Editing a nanobody against an acyl carrier protein

The binder covers an acidic patch of helices and loops on an acyl carrier protein from an unclassified Candidatus Omnitrophota bacterium. The binder is a nanobody, a single antibody domain with three variable loops, CDR1 to CDR3. All structures and outcomes here are computed, and none has been checked by experiment.

Target sequence: MTPNSALAVRESSKIKSDVRKLVAQIAKMDAGKVRESASIRDDLGIDSLAAMEILASIEKRLGIVIDEAKAFDVVTVEDLLDLVTQCLKKKKRL

Starting nanobody: QVQLVESGGGLVQVGGSLRLSCVVSGSIKRLSALGWYRQAPGKRREMVADITSSGDTYYAGSVKGRFTISRDNAKKTSYLQMNNVKPEDTGVYYCRLIRRDGYWGQGTQVTVSS

In silico complex, binder last:
């Protein structure tokens, strides 16, 4: 693995950790309970308003725009992290 | 129409092992996160283990180090390897497909006897 690959992995891990903490803060729960396999609605109890707040906070903190249609397809924390990562890749190419 | 079918439950001695299987069938293009839950008599259903679509695993504290969740995406199957079982592991074990619609199996009984 090259030095650039190792740095990219650390940046991705940092971004994922930051997003999980943000989800935990808005959902008012311990960050350790925000596992990636969890359903945002059914396991974490995050309603539509809290979900919108989470998306807006992510957009603001990371300087990205999250497509509303793609956000609708998010079910798990893993889905959210994948979407955020995808949006960051698009931002870098601009 | 997605269906989850658990198998492999039964009677096991304390300290013994069992392997549970859950086959997902029906019209589904990609498996999402899969989980195993259990319910003892008179208690709420509790999470035992989850595995993400990418293979990351999570365990309840009571089973960590003894149970292992895995998946075989080609067979649309989730496995729960239960080692060193204890009386408190007795219960009905349910497979879960973690999607918007949410799907559960009908459950398989595990009974740990001394």
């Amino acid at each position: 693995m090259t030095p650039n690959s190792a740095l990219a992995v650390r940046e991705s891990s940092k971004i994922k950790s930051d997003v999980r903490k943000l989800v935990a803060q808005i959902a008012k729960m311990d960050a350790g309970k925000v596992r990636e396999s969890a359903s945002i609605r059914d396991d974490l109890g995050i309603d539509s308003l809290a979900a919108m707040e989470i998306l807006a906070s992510i957009e603001k903190r990371l300087g990205i725009v999250i497509d509303e249609a793609k956000a609708f397809d998010v079910v798990t924390v893993e889905d959210l992290l994948d979407l955020v990562t995808q949006c960051l890749k698009k931002k870098k190419r601009l | 129409q997605v269906q989850l079918v658990e198998s492999g439950g039964g009677l096991v001695q304390v300290g013994g092992s069992l392997r549970l299987s859950c086959v997902v069938s029906g019209s589904i293009k990609r498996l999402s996160a899969l989980g195993w839950y259990r319910q003892a008599p008179g208690k709420r259903r509790e999470m035992v283990a989850d595995i993400t679509s990418s293979g990351d695993t999570y365990y309840a504290g009571s089973v960590k180090g003894r149970f292992t969740i895995s998946r075989d995406n080609a067979k649309k199957t989730s496995y729960l390897q239960m080692n060193n079982v204890k009386p408190e592991d007795t219960g009905v074990y349910y497979c879960r497909l973690i999607r918007r619609d949410g799907y559960w199996g009908q459950g398989t009984q595990v009974t740990v006897s001394s």

Residues are numbered sequentially along each chain, not by an antibody scheme. The patch includes the target's loop residues R35, E36, S37, S39, V75 and T76, flanked by helices bearing D42, D43, E78, D79 and D82. Every edit is in the binder, and each trial is compared with the parent sequence, the best design up to that point.

1. Q: I98V, in CDR3: keep or toss, binding-wise? A: Keep; predicted binding improves. Isoleucine rests against target S39, while valine, one carbon shorter, meets both S39 and T76, which suggests a better fit. Contacts shift elsewhere too: binder Y37 loses its hydrogen bond to target R35, binder R100 leaves target V75, and binder Y58 leans on target S37 instead of E36. I98V joins the parent sequence.

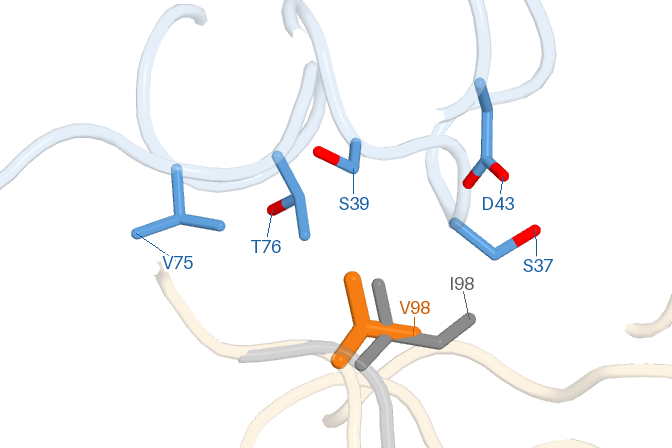
I98V near target S39 and T76, with the old side chain gray, the new one orange and target residues blue. Dashes in these pictures mark polar contacts in a single prediction; the text goes by what most predictions agree on, which may be fewer bonds.

2. Q: Does A33Q, in CDR1, make the binder stick better to the target? A: No, predicted binding is far worse. Alanine lies against target S37, and with glutamine the complex cannot be modelled reliably. The longer side chain probably lacks room. Alanine stays.

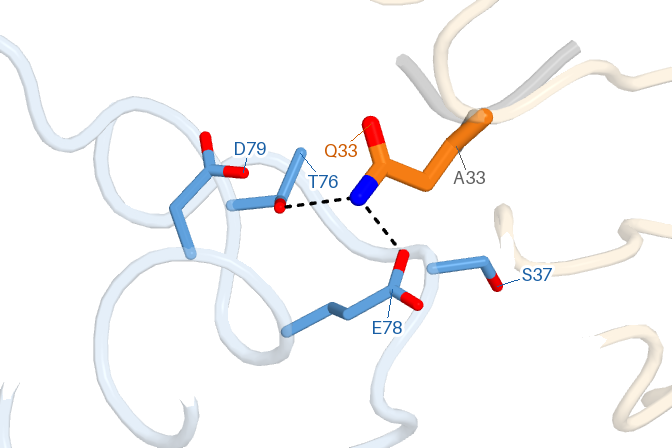
A33Q with target S37, T76 and E78.

3. Q: Is D50W, in CDR2, expected to increase affinity? A: No; a large decrease is expected. Aspartate fits against target R35 and S37, forming a salt bridge with the first and a hydrogen bond with the second. Tryptophan yields no trustworthy binding geometry, plausibly because it removes the charge and adds a bulky ring. The edit is dropped.

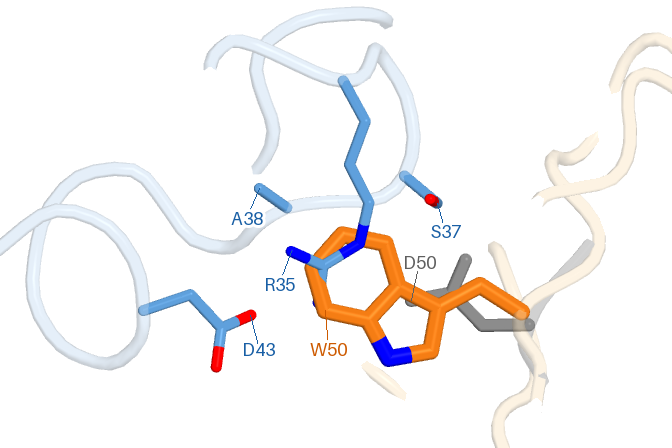
D50W, overlaid on the parent's pose, with target R35 and S37.

4. Q: Would you expect T52S and D56K, both in CDR2, to destabilise the complex? A: No, predicted stability stays about the same. Serine keeps threonine's contacts with target E36 and S37. Lysine replaces a like-charge encounter with target E36 by a salt bridge, yet the pair brings no net gain, perhaps because exposed salt bridges compete with water. The parent sequence is unchanged.

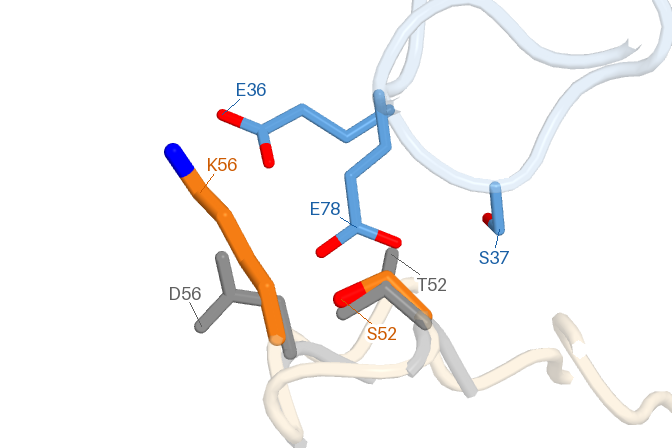
T52S and D56K with target E36 and S37.

5. Q: Does R100M, in CDR3, compromise recognition of the target? A: Yes, predicted recognition suffers badly. In the parent sequence, R100 lies against target F72 and makes a backbone hydrogen bond to target R41. Methionine only grazes target D42, F72, D73 and V75. The loop seems to sit less well, though this need not mean that only arginine will do. R100 stays.

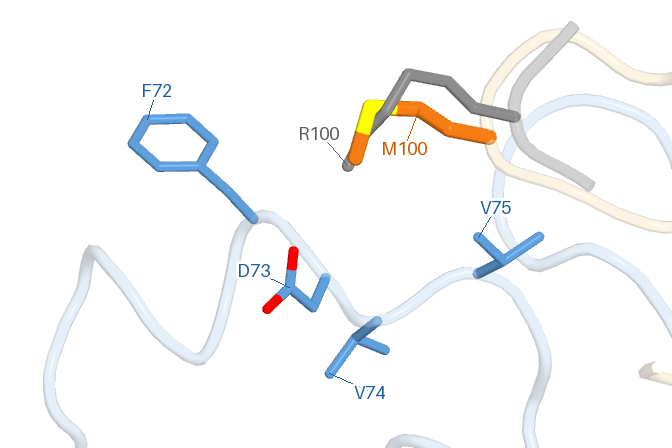
R100M with target F72, D73 and V75.

6. Q: D56N, in CDR2: keep or toss? A: Toss; predicted binding worsens. Aspartate sits close to the similarly charged target E36, whereas neutral asparagine hardly reaches it. Removing a repulsion ought to help, so the contacts do not explain this loss.

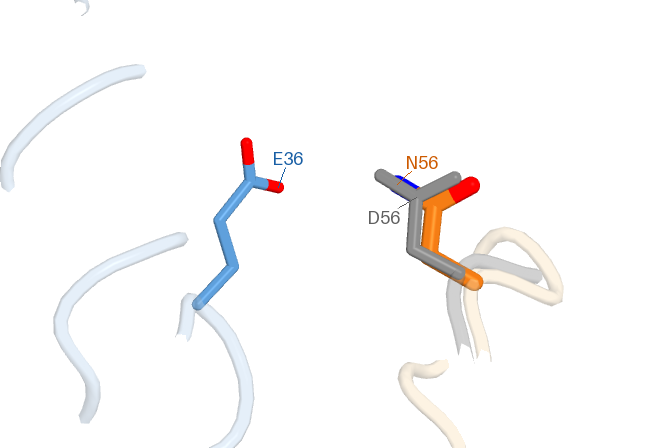
D56N beside target E36.

7. Q: Do Y58K in CDR2 and R96K in CDR3 together make the binder stick better? A: No, they make predicted binding much worse. Tyrosine covers target R35 and S37 and hydrogen-bonds to the backbone of E36. Binder R96, though close to target R35, forms a salt bridge with target D43. The double lysine variant has no dependable placement, and either edit could be responsible. Neither is kept.

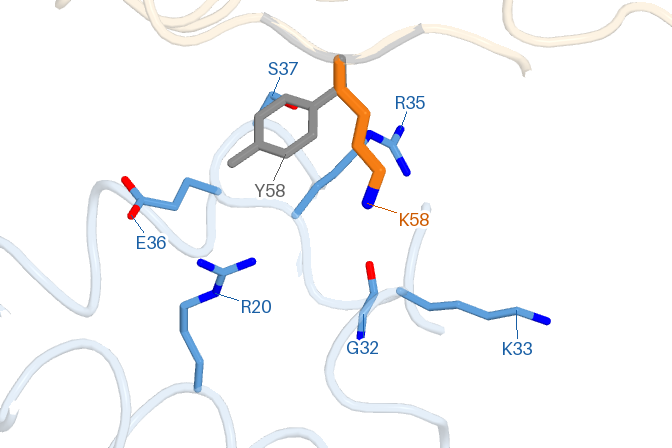
Y58K, overlaid on the parent's pose, with target R35, E36 and S37.

8. Q: Are R99Y and R100G, in CDR3, expected to increase affinity? A: No; little change is expected. R99 only brushes target D42 and V75, and tyrosine makes no lasting contact. Glycine gives up R100's contacts with target R41 and F72 and just skims V75. The contacts do not explain why this pair is tolerated when R100M is not, but arginine at 100 appears dispensable in this combination. The parent sequence stands.

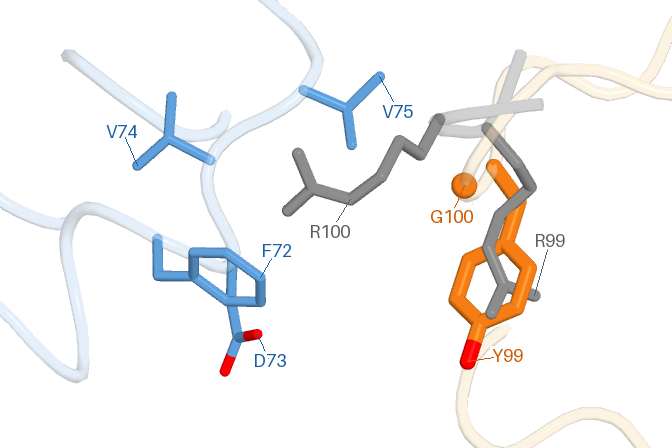
R99Y and R100G with target F72, D73 and V75.

9. Q: Would you expect Y58N, in CDR2, to destabilise the complex? A: Yes, the complex is predicted to be much less stable. Asparagine still touches target R35 but loses tyrosine's contact with S37 and its hydrogen bond to the E36 backbone. The ring's reach and broad face probably matter along this target loop. Tyrosine stays.

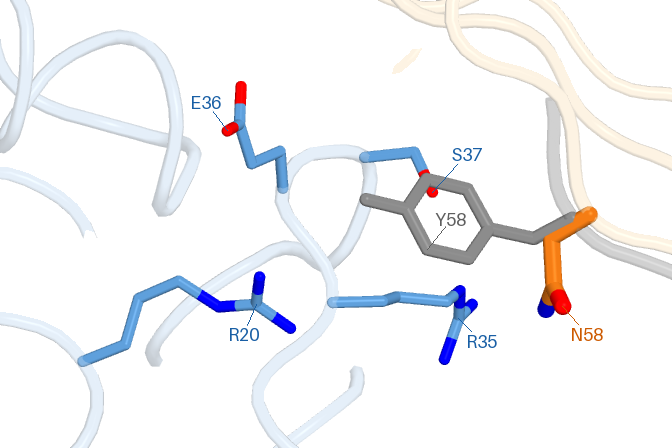
Y58N with target R35, E36 and S37.

10. Q: Do T52V and Y58D, in CDR2, compromise recognition? A: Yes, severely, according to the prediction. Both original residues meet the target's loop around E36 and S37, and the variant finds no convincing position. Valine removes a hydroxyl, while aspartate removes the ring and puts negative charge near target E36. Given Y58N, losing the ring may be enough, so valine's own effect is unknown. Both are discarded.

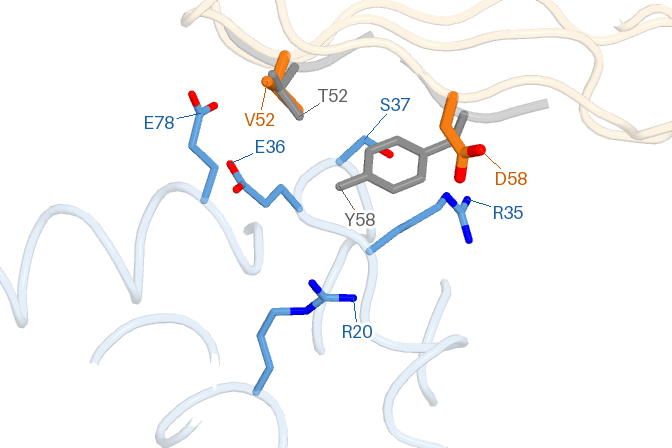
T52V and Y58D with target R35, E36 and S37.

11. Q: A33F in CDR1 with R99G in CDR3: keep or toss? A: Toss; predicted binding worsens greatly. Alanine sits against target S37 and R99 is peripheral, but the variant cannot be placed with any certainty. Crowding by phenylalanine would agree with A33Q, although glycine might also loosen CDR3.

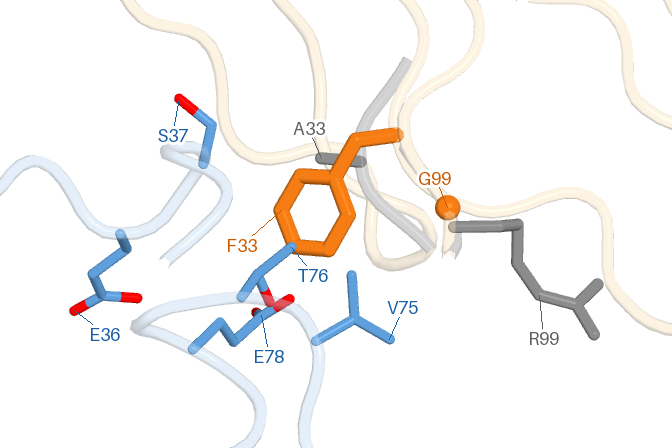
A33F and R99G with target S37, V75 and T76.

12. Q: Do T52Y in CDR2 and R96Y in CDR3 make the binder stick better? A: No, predicted binding falls sharply, and no reliable complex emerges. One ring replaces a small residue against target E36 and S37; the other removes the charge that pairs with target D43. Crowding, the lost salt bridge or both could be the cause. Neither edit is carried forward.

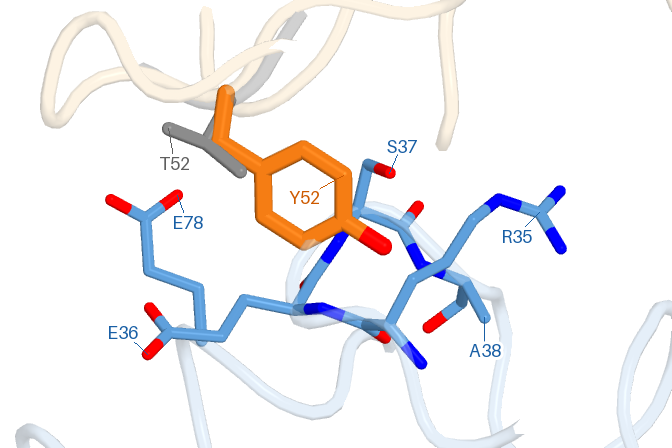
T52Y, overlaid on the parent's pose, with target E36 and S37.

13. Q: Are T52S and D56S, in CDR2, expected to increase affinity? A: Yes, an increase is expected. S52 keeps the contacts with target E36 and S37, and S56 turns a like-charge encounter with E36 into a hydrogen bond. Binder M47 and Y58 lose contact with target R35 and S37, respectively. Since trial 4 also has T52S, serine outperforms lysine at 56, perhaps because a short donor suits the spacing; T52S may still contribute. Both edits join the parent sequence.

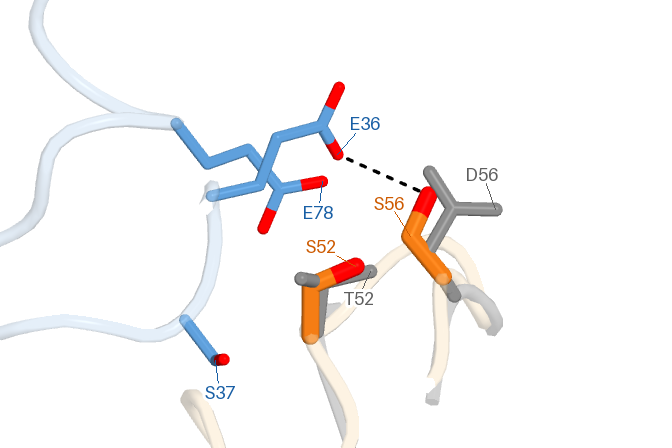
T52S and D56S with target E36 and S37.

14. Q: Would you expect V98I, in CDR3, to destabilise the complex? A: Yes, the modelled complex is less stable. Restoring isoleucine preserves the contact with target S39 but loses T76, and binder R100 loses its backbone hydrogen bond to target R41. As in trial 1, the extra carbon seems to fit poorly. Valine stays.

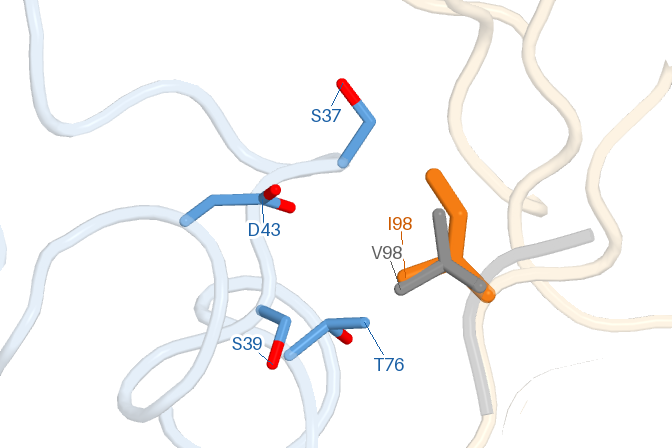
V98I with target S39 and T76.

15. Q: Do S53R in CDR2 and G102D in CDR3 compromise recognition? A: No, predicted recognition improves. Arginine retains the backbone hydrogen bond to target E78, trades serine's other hydrogen bond for packing against that residue, and adds salt bridges to target D79 and D82. G102 has no steady contact, and aspartate brings a like charge near target D42. Arginine on this acidic helix is the likelier source of the gain, but neither edit is tested alone. Both enter the parent sequence.

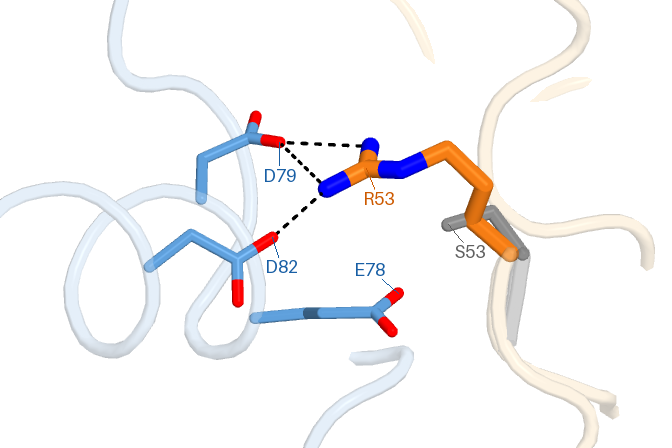
S53R with target E78, D79 and D82.

16. Q: D50S, in CDR2: keep or toss? A: Toss; predicted binding worsens. Serine preserves the hydrogen bond to target S37 but loses aspartate's salt bridge to R35 and its snug fit against both. Binder Y58 gains contact with target E36, evidently too little to compensate. Alongside D50W, this suggests that the negative charge matters.

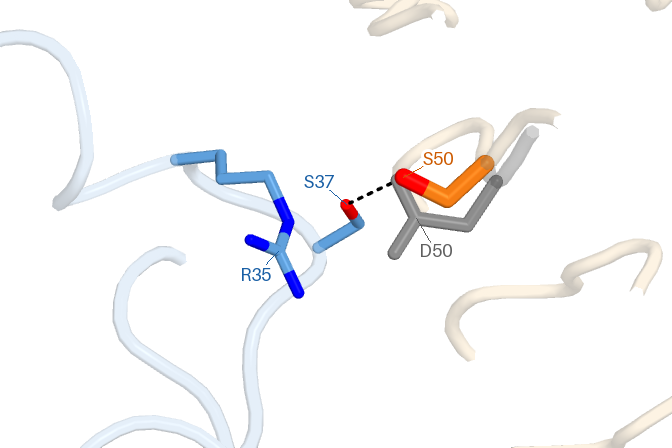
D50S with target R35 and S37.

The best design overall comes from trial 15 and carries T52S, S53R, D56S, I98V and G102D. Its interface is modelled with confidence, and its predicted binding is far better than the starting nanobody's.

Final nanobody: QVQLVESGGGLVQVGGSLRLSCVVSGSIKRLSALGWYRQAPGKRREMVADISRSGSTYYAGSVKGRFTISRDNAKKTSYLQMNNVKPEDTGVYYCRLVRRDDYWGQGTQVTVSS

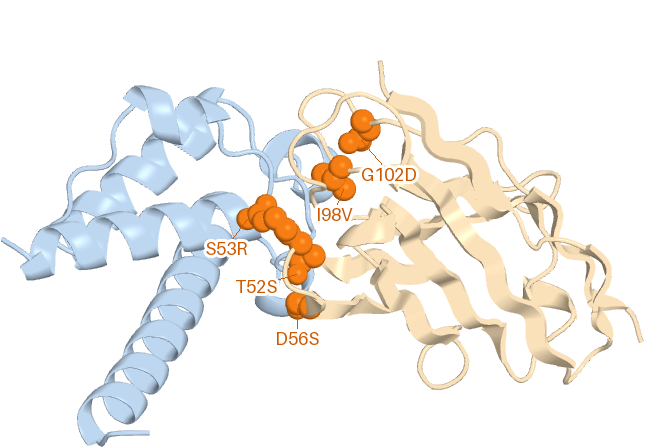
The final complex, with the target pale blue, the binder pale orange and side chains that differ from the start as orange spheres.

What does this target want from a binder? Around its R35 to S37 loop, the predictions favor a small alanine at binder position 33, an aspartate at 50 to pair with R35, a small residue at 52 and a tyrosine at 58. Serine at 56 does well alongside S52, although its hydrogen bond to target E36 is absent from the final model.

On the target's acidic helices, the favored design uses binder R53 to reach D79 and D82, the backbones of binder 53 and 54 to hydrogen-bond with E78, and binder R96 to pair with D43; neither arginine's contribution is isolated. Between target S39 and T76, valine at binder 98 is preferred to isoleucine. Binder R100 hydrogen-bonds with target R41 and F72 but can give way to glycine alongside R99Y, and binder D102 has no demonstrated benefit.

The predictions argue against bulk at binder 33 and possibly 52, losing the acid at 50 or the ring at 58, asparagine at 56 and methionine at 100. They also show that an added salt bridge or a removed repulsion does not guarantee a gain.